# Substitutions in a nanobody against a Brochothrix rhomboid protein

## The starting design

The target is a rhomboid protein, a membrane-associated serine peptidase from Brochothrix campestris, and the sequence used here may be a single domain of it. All structures and binding effects described below are computed, and none is measured.

Target sequence: MVGVIEKNNYNDYVSDFLLGTIEFQKGNHAAAITALERAIAQEPNFPEAFYNLALVHQADGNRLKAIAAAKQASAQSSDASYKALYEKLNESN

Starting nanobody: QVKLEESGGGLVQAGGSLRLSCAASERIDRFYYLAWFRQAPGAEREFVAVIRWSGGKTYYADSVKGRFTISRDNAKVTVYLQMNNLKREDTAVYFCAVLGRDPSEPFGPYVFYWGQGTQVTVSS

Residues are numbered sequentially along each chain, without an antibody numbering scheme.

The nanobody lies across a largely helical surface. Its CDR3 reaches from the target's F17, L18 and T21, past Y51 and N52, to the region from D79 to K88. Residues of CDR1, CDR2 and the framework gather around the target's V14, L18 and I22, and salt bridges engage the target's K26, E48 and D79.

Every substitution is in the nanobody. Each variant is compared with the parent sequence, the best design up to that point, which changes only when substitutions are carried forward.

## Variant 1: L99F/Y110R

Both positions are in CDR3. L99 rests against the target's F17 and T21, while Y110 lies among its E48, Y51, N52 and Y82, hydrogen bonding to the last two.

Predicted binding is far weaker. The model cannot place this variant with confidence, so no new contacts can be read. Extra bulk at 99 or a partly buried charge at 110 could be responsible.

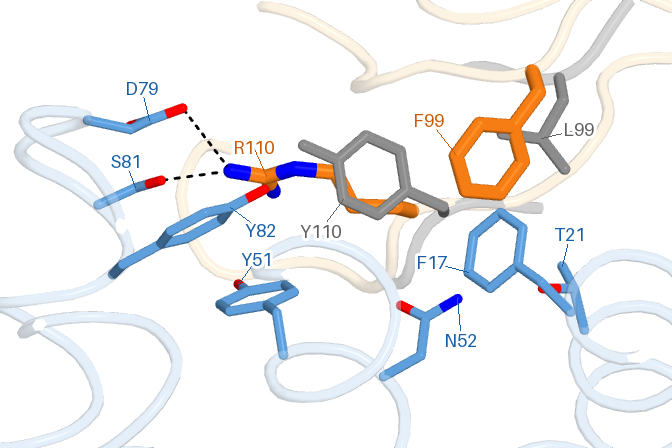
L99F/Y110R near the target's F17, T21, Y51, N52 and Y82, with old side chains in gray, new ones in orange and target residues in blue. The close-ups each come from a single predicted structure, whose polar contacts are dashed; the description keeps to bonds found in a majority of the models.

## Variant 2: Y33I/F112L

Y33, in CDR1, touches the target's V14, F17 and L18. F112, in CDR3, covers the target's L18, T21 and I22, and its backbone bonds to Q25.

Predicted binding is essentially unchanged. I33 reaches only L18, and L112 lets go of T21. The nanobody's F37, F47 and V50 also lose contacts, but its Y32 now meets the target's F17 and F46, which may compensate.

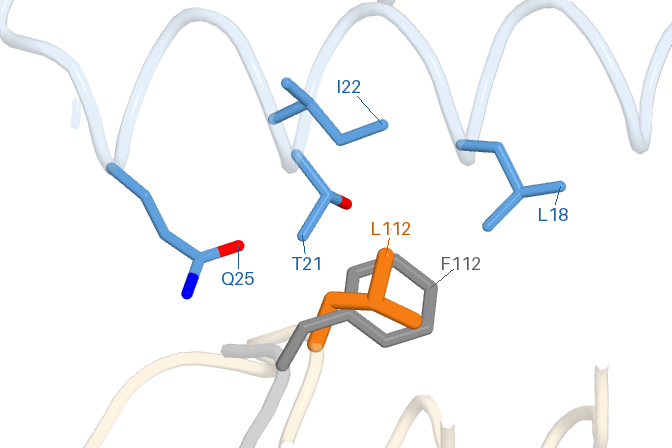
F112L with the target's L18, T21, I22 and Q25.

## Variant 3: L99I

This substitution moves the side-chain branch closer to the backbone at the CDR3 position that touches the target's F17 and T21.

It is predicted to improve binding, and L99I is carried forward. I99 leans toward the target's L18. Around it, the nanobody's Y110 reaches F17, V50 reaches V14, and Y33 gives up L18 while gaining a hydrogen bond to E48. The benefit probably comes from this repacking of neighbors, since the chemistry at 99 hardly changes.

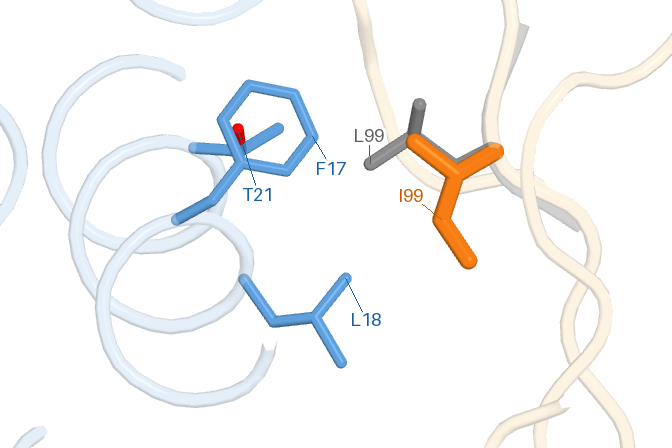
L99I with the target's F17, L18 and T21.

## Variant 4: Y33H/R101Q

In the parent sequence, Y33 touches the target's V14 and F17 and hydrogen bonds to E48. R101, in CDR3, lies along the target's Y51, forms a salt bridge with D79 and hydrogen bonds to S81.

The pair is predicted to destabilize the complex severely. H33 contacts F17 and F46 without bonding to E48, and the shorter, neutral Q101 only grazes Y51 and S81. Polar contacts vanish at both sites, and either substitution may contribute.

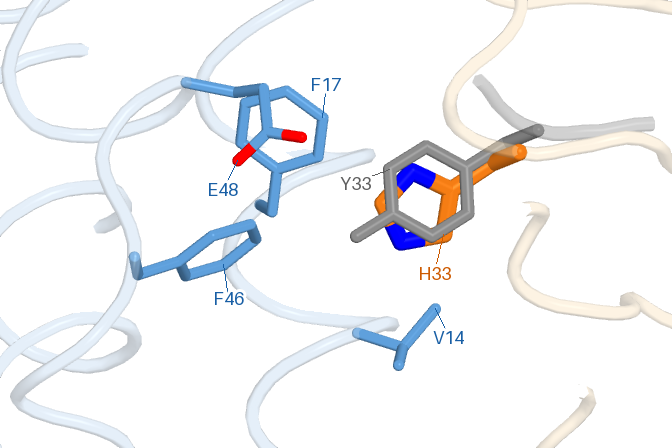
Y33H with the target's V14, F17, F46 and E48.

## Variant 5: Y33W/P109K

A larger ring replaces Y33 beside the target's V14, F17 and E48. Lysine replaces P109, a CDR3 residue nestled against the target's F24 and L55.

By the model, this variant is less likely to bind. W33 keeps V14 and F17 and adds F46, but loses E48. K109 retains only F24. A flexible, charged chain seems a poor substitute for proline on this nonpolar patch, though the tryptophan may share the cost.

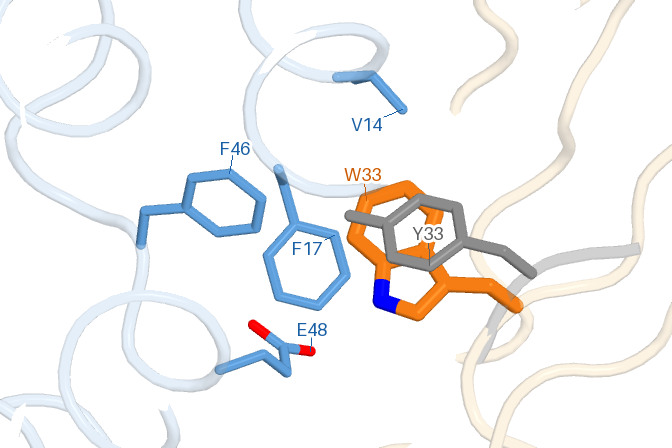
Y33W with the target's V14, F17, F46 and E48.

## Variant 6: Y33L/P109E

Here leucine replaces the tyrosine bonded to the target's E48, and glutamate replaces the proline against its F24 and L55.

Predicted binding is much weaker. L33 touches V14 and L18, while the nanobody's F47 and V50 lose their hold on that region. E109, like lysine, misses L55. The common thread suggests that charge of either sign is unwelcome at 109, although neither variant isolates it.

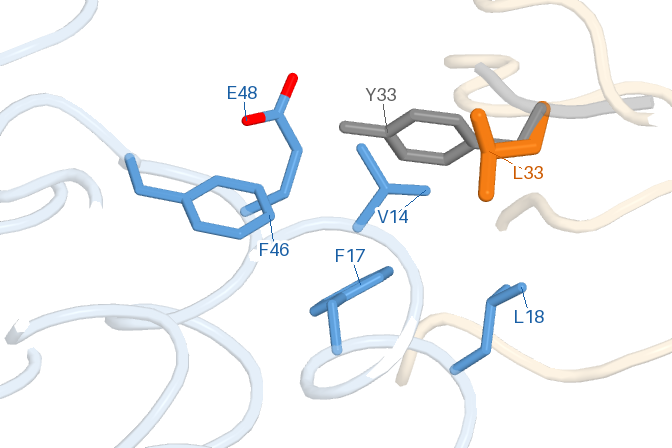
Y33L with the target's V14, F17, L18, F46 and E48.

## Variant 7: Y59E

Y59, in CDR2, contacts the target's D12 and V14 and hydrogen bonds to Y13.

The substitution is predicted to leave binding about where it was. E59 touches N11 and V14 and makes no bond to Y13. Apparently neither the ring nor that bond is essential in this arrangement.

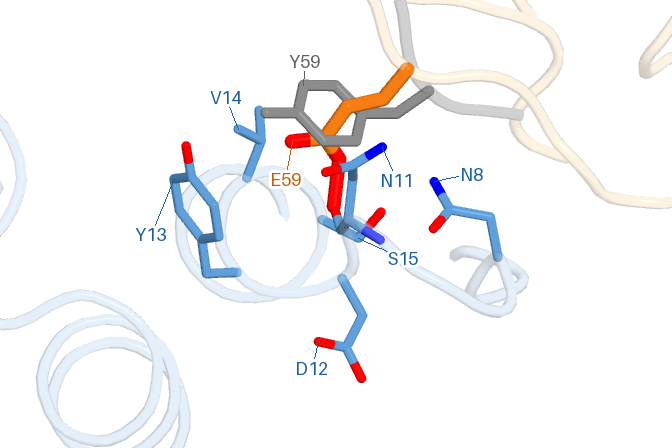
Y59E with the target's N11, D12, Y13 and V14.

## Variant 8: P109T/Y110T

Threonine replaces two CDR3 neighbors. P109 meets the target's F24 and L55, and Y110 spans its F17, E48, Y51, N52 and Y82.

Together they are predicted to impair binding greatly. T109 preserves both of proline's contacts. T110 touches F17 and T21 and bonds to N52, but no longer reaches E48, Y51 or Y82. A small polar residue may underfill this site, and the loop may also miss proline's rigidity.

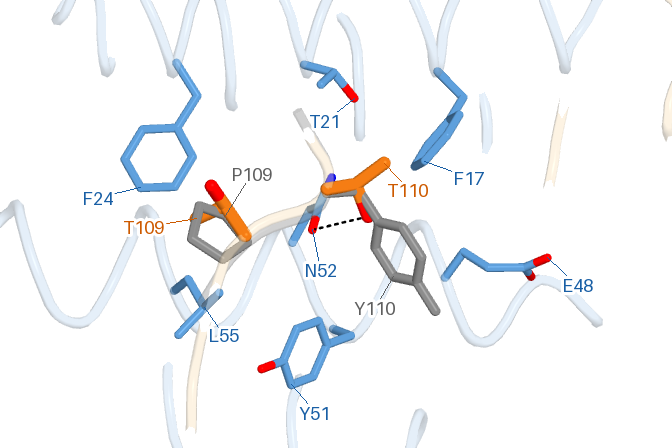
P109T/Y110T with the target's F17, T21, F24, E48, Y51, N52 and L55.

## Variant 9: R101F/Y110L

Both replacements are nonpolar. R101 bonds to the target's D79 and S81, while Y110 bonds to Y82 and lies against F17, E48, Y51 and N52.

This combination is predicted to weaken binding. F101 sits against Y51, S81 and Y82 but cannot reproduce arginine's polar bonds. L110 keeps only E48 and the backbone bond to N52. Since both positions give something up, the cost cannot be assigned to either.

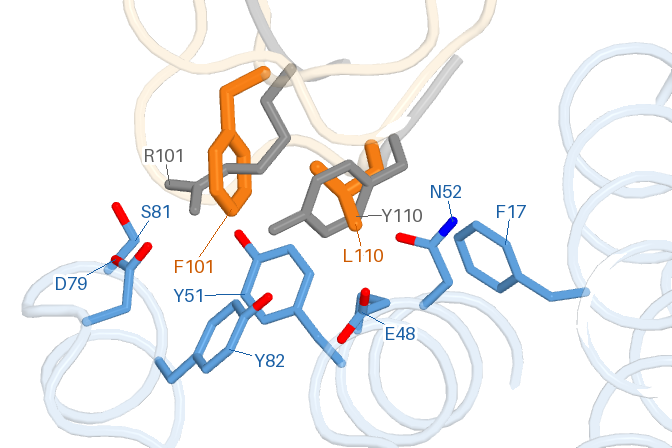
R101F/Y110L with the target's F17, E48, Y51, N52, D79, S81 and Y82.

## Variant 10: R101I

Only the arginine changes here, at the position touching the target's Y51, D79 and S81.

Predicted binding is weaker. I101 still touches Y51, but the salt bridge and hydrogen bond disappear, as does the contact between the nanobody's V50 and the target's V14. This single substitution suggests that nonpolar contact with Y51 is insufficient and that arginine's long reach and polar tip matter.

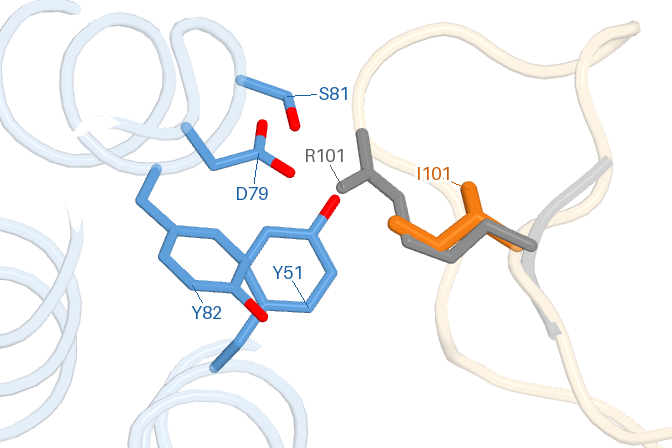
R101I with the target's Y51, D79, S81 and Y82.

## Variant 11: R101H/F107I

Histidine replaces the arginine bonded to the target's D79 and S81. Isoleucine replaces F107, a CDR3 residue lying on the target's helix at A84, L85 and K88.

The variant is less likely to bind, by the model. H101 keeps only Y51. I107 loses L85 but gains a backbone bond to Y51, and the nanobody's P106 gains one to S81. Removing arginine could explain the result by itself, so the effect of I107 remains unclear.

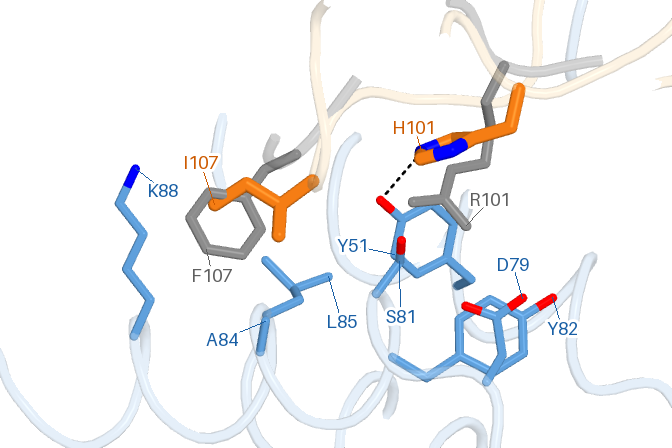
R101H/F107I with the target's Y51, D79, S81, A84, L85 and K88.

## Variant 12: R101P/G108P

Two prolines enter CDR3. R101 engages the target's Y51, D79 and S81, and G108 bonds to Y51 through its backbone.

They are predicted to destabilize the complex. P108 preserves the backbone bond, whereas P101 makes no lasting contact with the target. The missing arginine is again a likely cause, perhaps alongside strain in the loop.

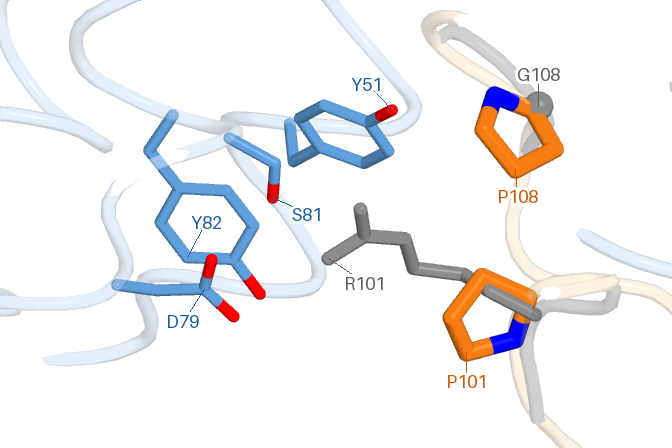
R101P/G108P with the target's Y51, D79, S81 and Y82.

## Variant 13: V111Y

V111, in CDR3, touches only the target's Q25.

The model predicts no appreciable change in binding. Y111 keeps Q25 and extends to F24, while the nanobody's Y33 loses its bond to E48 and V50 loses V14. The position seems to have room for a ring, with gains and losses perhaps cancelling.

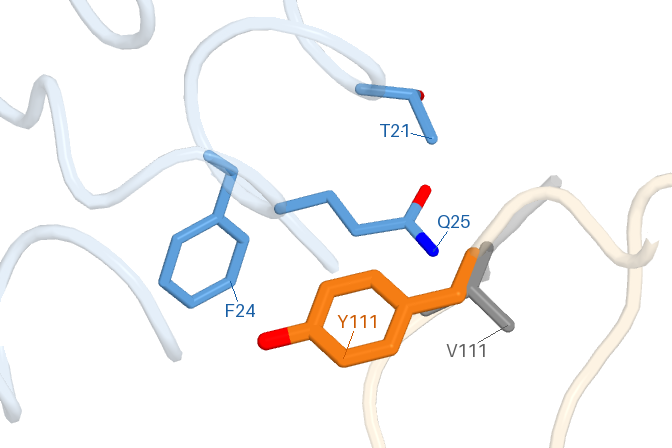
V111Y with the target's T21, F24 and Q25.

## Variant 14: Y33L/Y110L

Two tyrosines become leucines. Y33 touches the target's V14 and F17 and bonds to E48, while Y110 extends from F17 across E48, Y51 and N52 to Y82.

Predicted binding is stronger, and both substitutions are carried forward. The nanobody settles into a different position. L33 meets F46 and E48, and L110 meets E48 and Y51 while keeping the backbone bond to N52. The nanobody's Y32 now reaches D79 and Y82, and its F37 reaches V14, although its F47 and V50 leave L18.

The smaller side chains may permit this new fit. Each leucine appeared earlier in a variant with weaker predicted binding, paired with P109E or R101F, which shows why a pair's outcome cannot be assigned to each member.

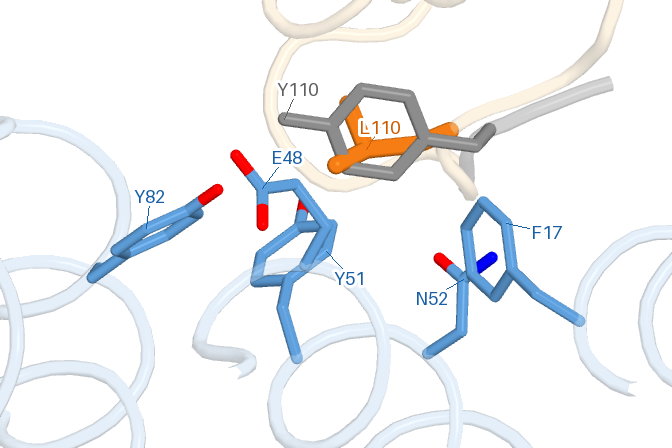
Y110L with the target's F17, E48, Y51, N52 and Y82.

## Variant 15: Y59D/F107L

In the new parent sequence, Y59 rests against the target's D12 and Y13. F107 covers the target's A84, L85 and K88.

The pair is predicted to strengthen binding, and both are carried forward. D59 accepts a hydrogen bond from Y13. L107 lies against S81 and A84 and forms a backbone bond to Y51. Elsewhere, the nanobody's L33 gains F17, and its R52 switches its salt bridge from the target's E48 to E43. The added hydrogen bonds may help, but neither substitution can take the credit alone.

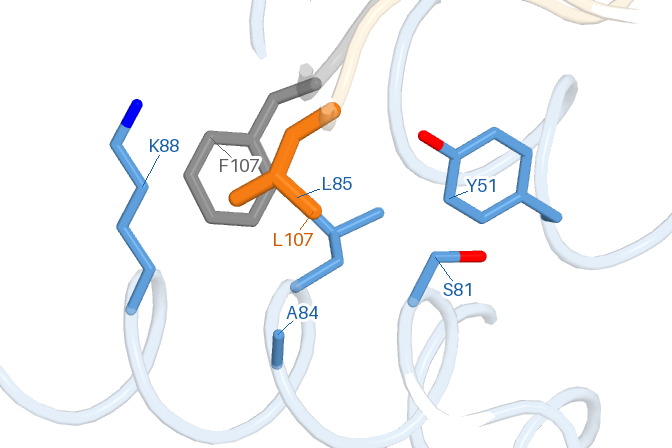
F107L with the target's Y51, S81, A84, L85 and K88.

## Variant 16: Y32F/F112Y

One ring loses a hydroxyl and another gains one. Y32, in CDR1, touches the target's E48, D79 and Y82 and hydrogen bonds to D79 and S81. F112 covers the target's F17, L18 and T21.

The exchange is predicted to impair binding. F32 stays against the same residues but loses the hydrogen bonds, and Y112 retains only L18. A hydroxyl plausibly suits the polar site around D79 better than the largely nonpolar one around L18.

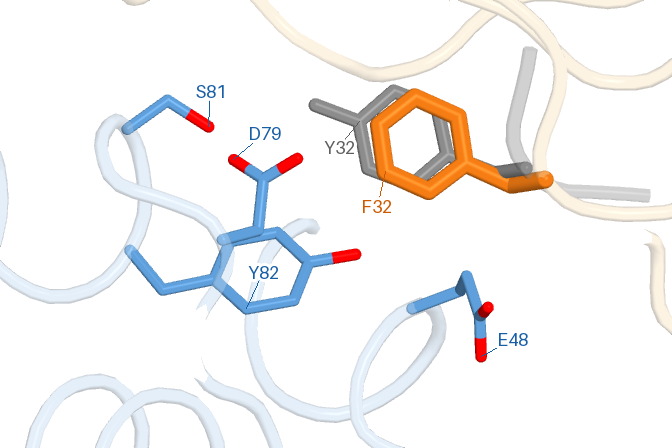
Y32F with the target's E48, D79, S81 and Y82.

## Variant 17: Y32R/F112Y

Arginine now replaces the tyrosine bonded to the target's D79 and S81, and tyrosine again replaces F112 over its F17, L18 and T21.

Predicted binding is weaker than for the parent sequence. R32 forms a salt bridge with D79 but loses S81 and Y82, and the nanobody's L33 loses F17. This time Y112 keeps phenylalanine's contacts and bonds to the backbone of V14, so lost packing at 112 cannot explain both variants. The cause could be the absent Y32, the cost of burying a hydroxyl at 112, or both.

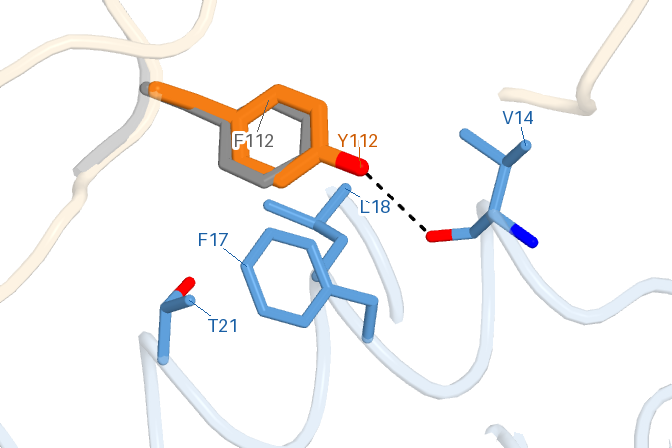
F112Y with the target's V14, F17, L18 and T21.

## Variant 18: P109N

The proline against the target's F24 and L55 is replaced on its own.

The substitution is predicted to destabilize the complex sharply. N109 keeps F24 and hydrogen bonds to N52, but misses L55. Neighboring CDR3 residues gain contacts, while the nanobody's L33 loses F17 and F112 loses T21. Because threonine kept L55 in a variant that also fared poorly, proline probably supplies backbone shape as well as nonpolar contact.

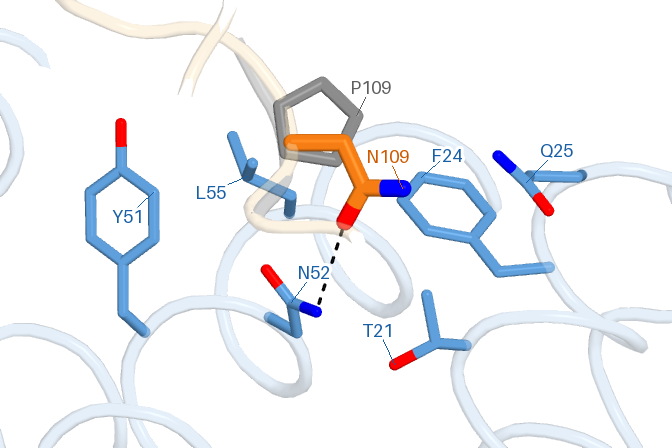
P109N with the target's F24, Y51, N52 and L55.

## Variant 19: L33H/G108F

L33 lies against the target's F17 and F46, and G108 bonds to its Y51 through the backbone.

By the model, this variant is far less likely to bind. H33 exchanges F17 for E48. F108 keeps the backbone bond but adds no side-chain contact, and the nanobody's R101 loses a hydrogen bond to Y51. A bulky replacement for glycine may distort the loop, while histidine may suit the aromatic patch less well than leucine.

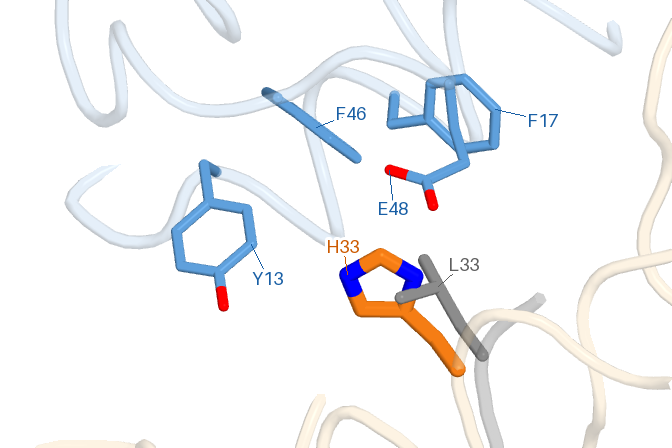
L33H with the target's Y13, F17, F46 and E48.

## The final design

The best design overall is variant 15, which carries Y33L/Y59D/L99I/F107L/Y110L. Its predicted binding is far stronger than that of the starting design, and the model is confident in its interface.

Final nanobody: QVKLEESGGGLVQAGGSLRLSCAASERIDRFYLLAWFRQAPGAEREFVAVIRWSGGKTDYADSVKGRFTISRDNAKVTVYLQMNNLKREDTAVYFCAVIGRDPSEPLGPLVFYWGQGTQVTVSS

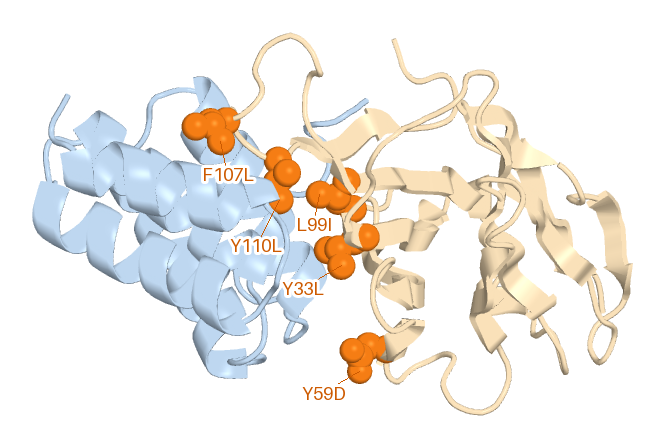
The final complex, with the target in pale blue, the nanobody in pale orange and side chains that differ from the start as orange spheres.

## What this target wants from a binder

The predictions favor a CDR3 that follows the target's Y51 and N52 closely, with backbone hydrogen bonds from nanobody positions 107, 108 and 110. The clearest side-chain preferences are proline at 109, against the target's F24 and L55, and arginine at 101, which in the final design bonds to Y51 and S81. Every variant replacing either has weaker predicted binding. Glycine at 108 also looks worth keeping, though it is never changed alone.

Over the target's nonpolar surface, the predictions favor isoleucine at 99 beside F17, leucine at 33 beside F17 and F46, and phenylalanine at 112 over F17, L18 and T21. Leucines fit at 107 and 110 as well. The evidence for all three leucines comes from paired substitutions and may depend on their neighbors.

The target's polar edges are matched by the nanobody's Y32 and R30 near D79, R52 and K57 near E43, and D59 near Y13. Positions 59 and 111 appear tolerant of change.

The predictions argue against polar or charged residues at 109 and shorter or nonpolar residues at 101. With less certainty, they also disfavor histidine at 33, arginine or threonine at 110, tyrosine at 112 and replacing the tyrosine at 32. A new hydrogen bond or salt bridge is not expected to help if it costs the fit around it.